The surface that this nanobody came to cover lay on a response regulatory domain-containing protein from Cyanobacteriota. It was mostly helical, with some loop residues, and it mixed hydrophobic side chains with charged and polar ones.

Target sequence: MSTTLMGTILIVEDTLSELELMSHYLRESGYNVINAIGAKEALNKVLEQKPDVIVTDVVMPGMSGFELCRRLKTHPVTEKIPIVICSSKNQEIDRLWGMKQGADAYLTKPFTREQILRAIKSVAL

Starting nanobody (VHH, 122 residues): QVQLVESGGGMVQPGGSLRLSCAASGFTFSSYAMSWVRRAPGKGPEWVSTIFPNGDDTYYADSVKGRFTISRDNAKNTLYLQMNSLKPEDTALYYCARIPEFGIDPFDYDYWGQGTQVTVSS

The target's helices contributed F66, E67, R70, I93, D94, L96, W97, K100 and Q101, and its loops added V58, V59, S64 and K89. Residues are numbered sequentially along each chain, not by an antibody scheme. All structures and binding outcomes here were computed, not measured. Each design was made from the best one so far, called the incumbent, beginning with a nanobody that could not be placed reliably on the target.

## Design 1: F52W, N54D, I104P

F52W and N54D in the binder's CDR2 loop, with I104P in CDR3, gave a predicted regression from the incumbent. Neither version had a dependable pose, so contacts could not explain the difference.

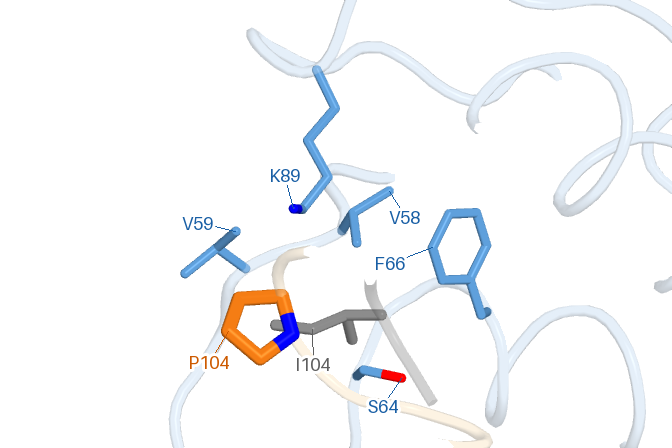
I104P near target V58, V59 and F66, with the old side chain in gray, the new one in orange and target residues in blue. Each close-up shows one of several predicted models, with close polar atoms joined by dashes; the text counts only contacts that most of the models share.

## Design 2: F52V, I104L, D105T

Next came F52V in CDR2 with I104L and D105T in CDR3, which hurt predicted binding. The binder lost an aromatic ring and a negative charge, but its placement stayed uncertain, leaving the cause unknown.

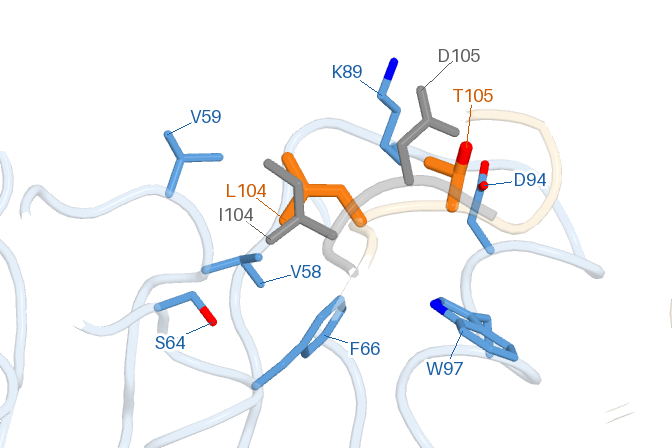
I104L and D105T with target V59, F66, K89, D94 and W97.

## Design 3: D105S

Modelled binding after D105S was worse than the incumbent's. Exchanging this CDR3 carboxylate for a small hydroxyl produced no trustworthy interface to interpret, and the starting sequence stayed in place.

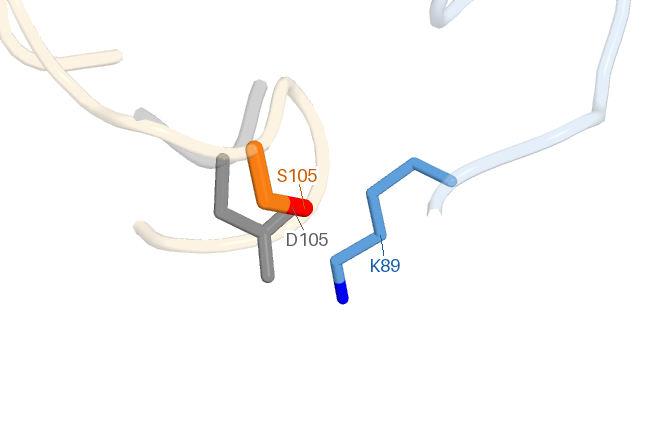
D105S beside target K89.

## Design 4: G103A, I104P, D105S

The binder's CDR3 was altered by G103A, I104P and D105S, and its predicted grip tightened. A credible pose appeared where there had been none: A103 made a backbone hydrogen bond to target W97, P104 rested against target V59, and S105 lay against target K89.

Replacing glycine and introducing proline both restrict a backbone, so the loop may have settled into a suitable shape. No mutation could take sole credit, and D105S alone had been unfavorable. All three were carried forward.

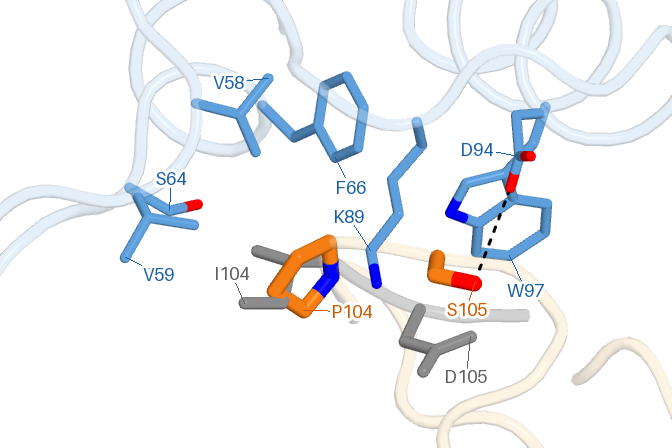
I104P and D105S with target V59, F66, K89, D94 and W97.

## Design 5: F107T

F107T in CDR3 was a predicted improvement on the incumbent. The phenylalanine had leaned on target I93, whereas the smaller, polar threonine made no lasting contact. That loss did not explain the gain, though removing a bulky ring may have eased the loop's fit. T107 was kept.

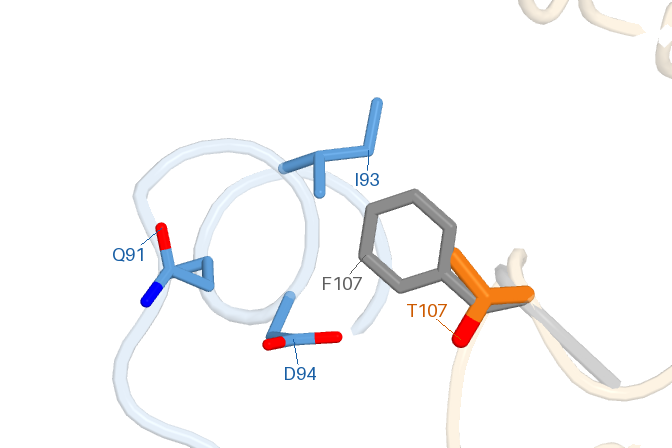
F107T near target Q91, I93 and D94.

## Design 6: I99E, F102L, A103Y

Consider I99E, F102L and A103Y, all in CDR3: together they badly hurt predicted binding. In the incumbent, I99 touched target W97, A103 hydrogen-bonded to it, and F102 nestled against target F66, E67 and R70. The variant had no reliable pose. A charge beside the tryptophan, a missing ring at 102 or crowding at 103 could each have contributed.

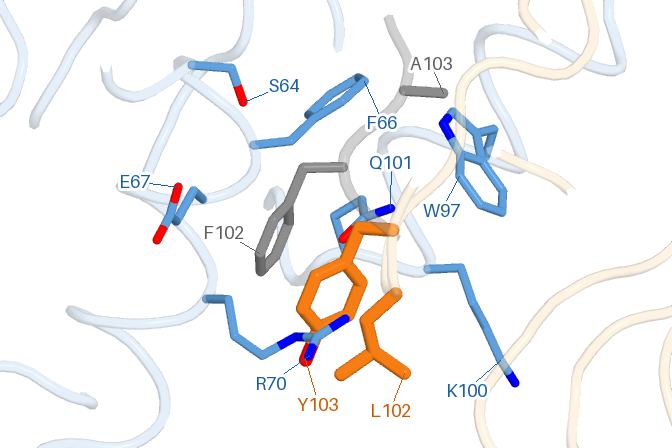
A103Y and F102L laid onto the earlier design's pose, with target F66, E67, R70 and W97.

## Design 7: F52T, F102Y, P106Y

Computed binding after F52T, F102Y and P106Y was far worse than the incumbent's. Binder F52 had covered target W97 and K100, while P106 had fitted against target I93, D94 and W97. These contacts and those of F102 could no longer be modelled with confidence. Threonine may have offered too little surface, or either tyrosine too much bulk.

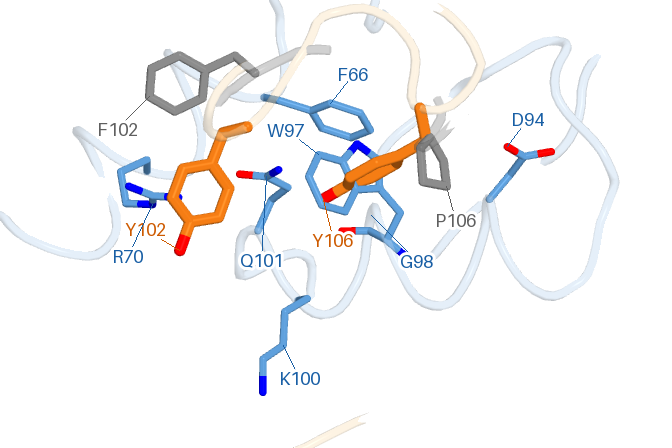
F102Y and P106Y superimposed on the earlier design's pose, with target F66, R70, D94 and W97.

## Design 8: A33G, A103G, P104T

The binder received A33G in CDR1 and A103G and P104T in CDR3, and its predicted grip loosened greatly. G33 lost alanine's contact with target W97. G103 kept the backbone hydrogen bond, which needs no side chain, and T104 touched target V58 as well as V59.

Elsewhere, F102 lost target F66 and S105 lost target K89. A more flexible CDR3 may have held these neighbors less well, although its effect could not be separated from that of A33G.

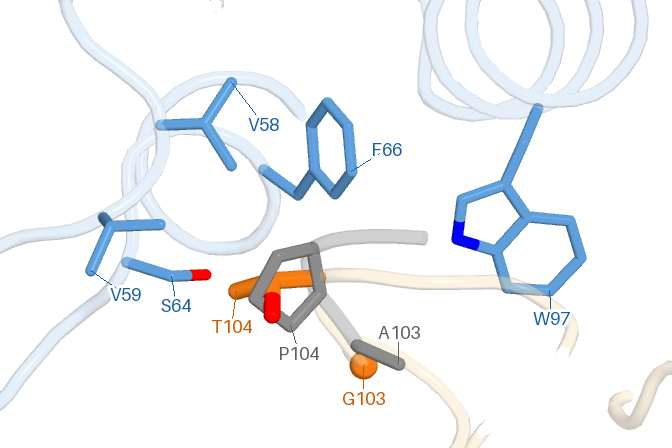
P104T and A103G with target V58, V59, F66 and W97.

## Design 9: Y59N, I99Y, F102Y

Y59N in CDR2, with I99Y and F102Y in CDR3, brought a large predicted regression. Binder Y59 had lain across target I93 and L96, hydrophobic residues that a short, polar asparagine would probably cover poorly. The other mutations enlarged side chains facing target W97 and the F66 patch. With no dependable pose left, the cause remained unresolved.

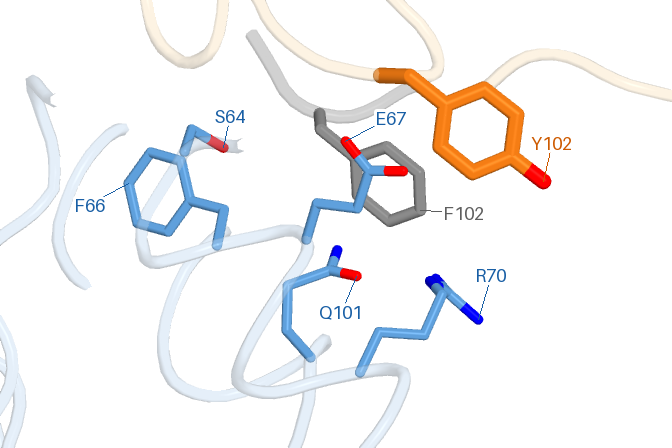
F102Y among target F66, E67, R70 and Q101.

## Design 10: F102M

Taken alone, F102M severely hurt predicted binding. The binder's ring had sat against target F66, E67 and R70, and with methionine the whole placement became uncertain. Methionine is hydrophobic but flexible, so this isolated change suggested that the patch favored phenylalanine's flat, rigid shape.

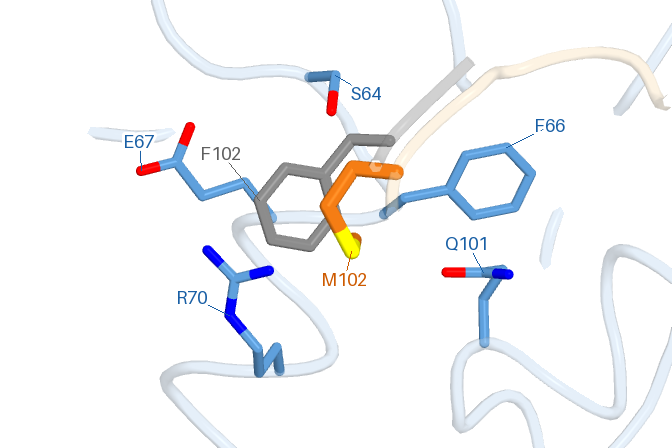
F102M with target S64, F66, E67 and R70.

## Design 11: F102K, A103F

After F102K and A103F, binding was expected to be far worse than the incumbent's. No convincing pose remained. Lysine removed the ring and would have brought a positive charge near target R70, albeit also near E67. Phenylalanine at 103 may have crowded the backbone's approach to target W97.

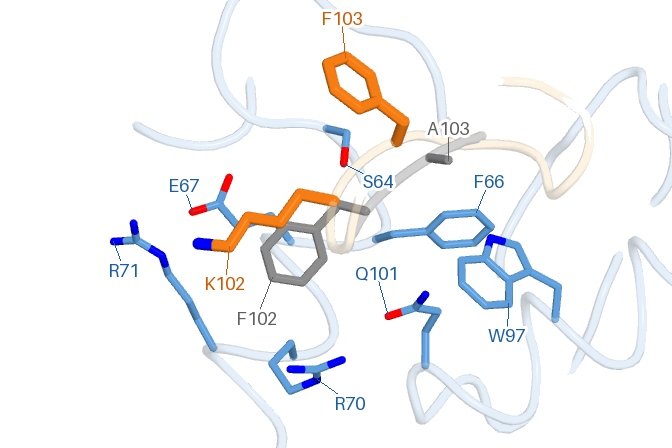
F102K and A103F laid onto the earlier design's pose, with target F66, E67, R70 and W97.

## Design 12: A33G, S105D

Altering the binder by A33G and S105D sharply loosened its modelled grip. In the incumbent, A33 touched target W97, while S105 met target K89 and hydrogen-bonded to target D94. The variant could not be placed reliably. Aspartate might have been repelled by D94 despite the nearby lysine, and glycine again removed a methyl group from beside W97.

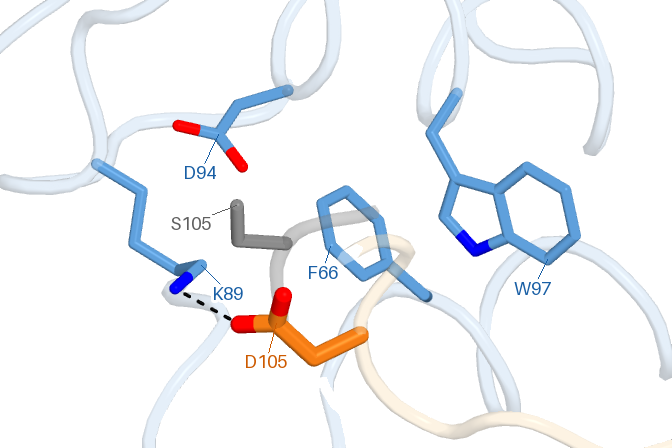
S105D near target K89, D94 and W97.

## Design 13: F52W, P53F

F52W and P53F in CDR2 yielded a predicted improvement on the incumbent. W52 kept phenylalanine's contacts with target W97 and K100 and also reached target Q101. Neither proline nor phenylalanine at 53 touched the target consistently. The broader ring at 52 was a plausible explanation, though replacing proline could also have reshaped the loop. Both mutations were carried forward.

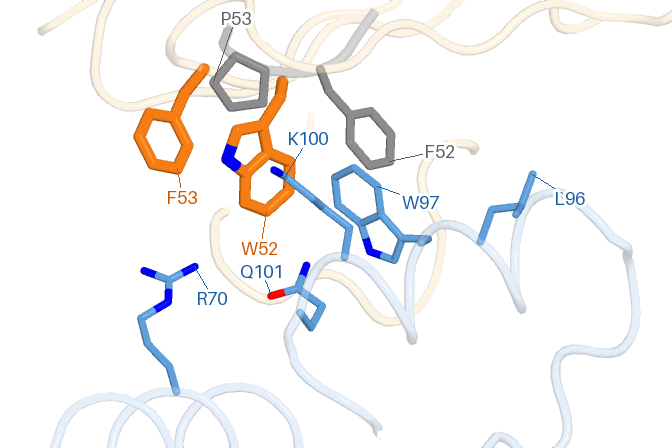
F52W and P53F with target L96, W97, K100 and Q101.

## Design 14: N54D, D57G, D108E

Now consider N54D and D57G in CDR2 with D108E in CDR3, which greatly helped predicted binding. N54 had made no stable contact, but D54 formed a salt bridge with target K100, while G57 gave up aspartate's bridge and packing with that lysine. E108, like D108, only grazed target K89.

Binder W52 gained target L96, and F53 now lay against target W97 and K100, although binder W47 lost target I93. Moving the negative charge may have let CDR2 seat its rings more fully. All three mutations joined the incumbent.

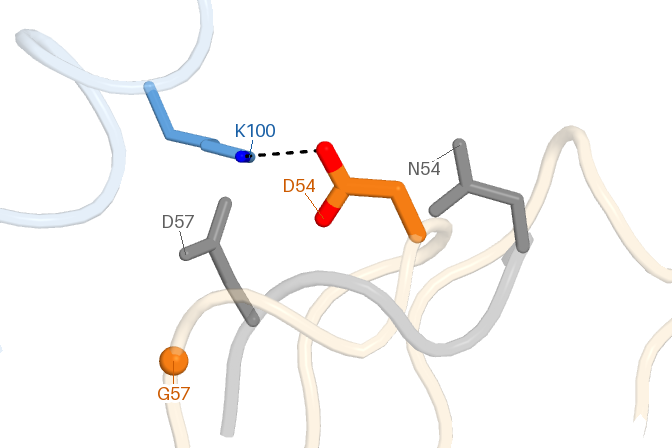
D57G and N54D around target K100.

## Design 15: W52F, I99V

Predicted binding after W52F and I99V was far worse than the incumbent's. Binder W52 had spanned target L96, W97 and K100, whereas I99 only brushed W97. Shrinking both left no reliable pose. The tryptophan seemed the likelier cause, but it was not changed alone.

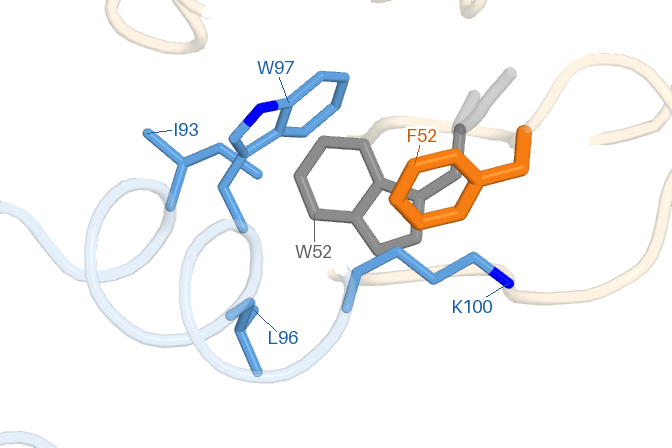
W52F with target I93, L96, W97 and K100.

## The resulting nanobody

Design 14 was the best overall, with a confidently modelled interface and far better predicted binding than the start. It carried F52W, P53F, N54D, D57G, G103A, I104P, D105S, F107T and D108E.

Final sequence: QVQLVESGGGMVQPGGSLRLSCAASGFTFSSYAMSWVRRAPGKGPEWVSTIWFDGDGTYYADSVKGRFTISRDNAKNTLYLQMNSLKPEDTALYYCARIPEFAPSPTEYDYWGQGTQVTVSS

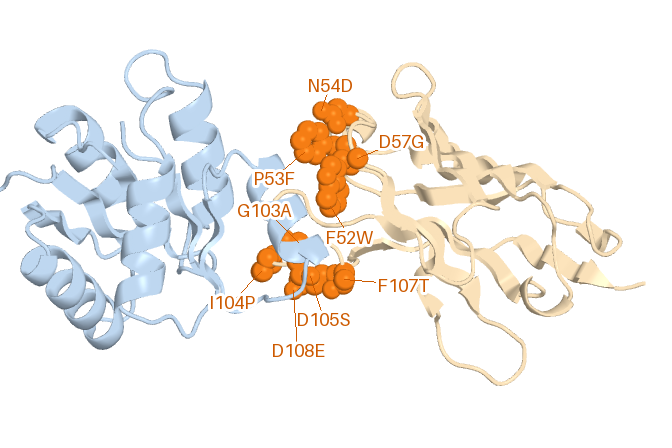
The whole final complex, with the target in pale blue, the binder in pale orange and side chains that differ from the start as orange spheres.

## What the predictions favored

The predictions favored surrounding target W97 with large aromatics at binder positions 52 and 53, compact A33 and P106, and a backbone hydrogen bond from A103. Binder Y59 covered the neighboring target I93 and L96. Acidic side chains met the target's basic ones: binder D54 and D56 paired with K100, and binder E101 paired with R70 while making a backbone hydrogen bond to target Q101.

In CDR3, they favored phenylalanine at 102 against target F66, E67 and R70, followed by a compact alanine, proline and serine, with threonine preferred to phenylalanine at 107.

The clearest change to avoid was replacing F102, although only methionine was tried alone. Bulk at 103, glycine at 33, a return to aspartate at 105 and smaller residues at 52 were disfavored in combinations. Such warnings depended on context, since F52W, N54D, I104P and D105S all appeared in losing designs before becoming part of the best one.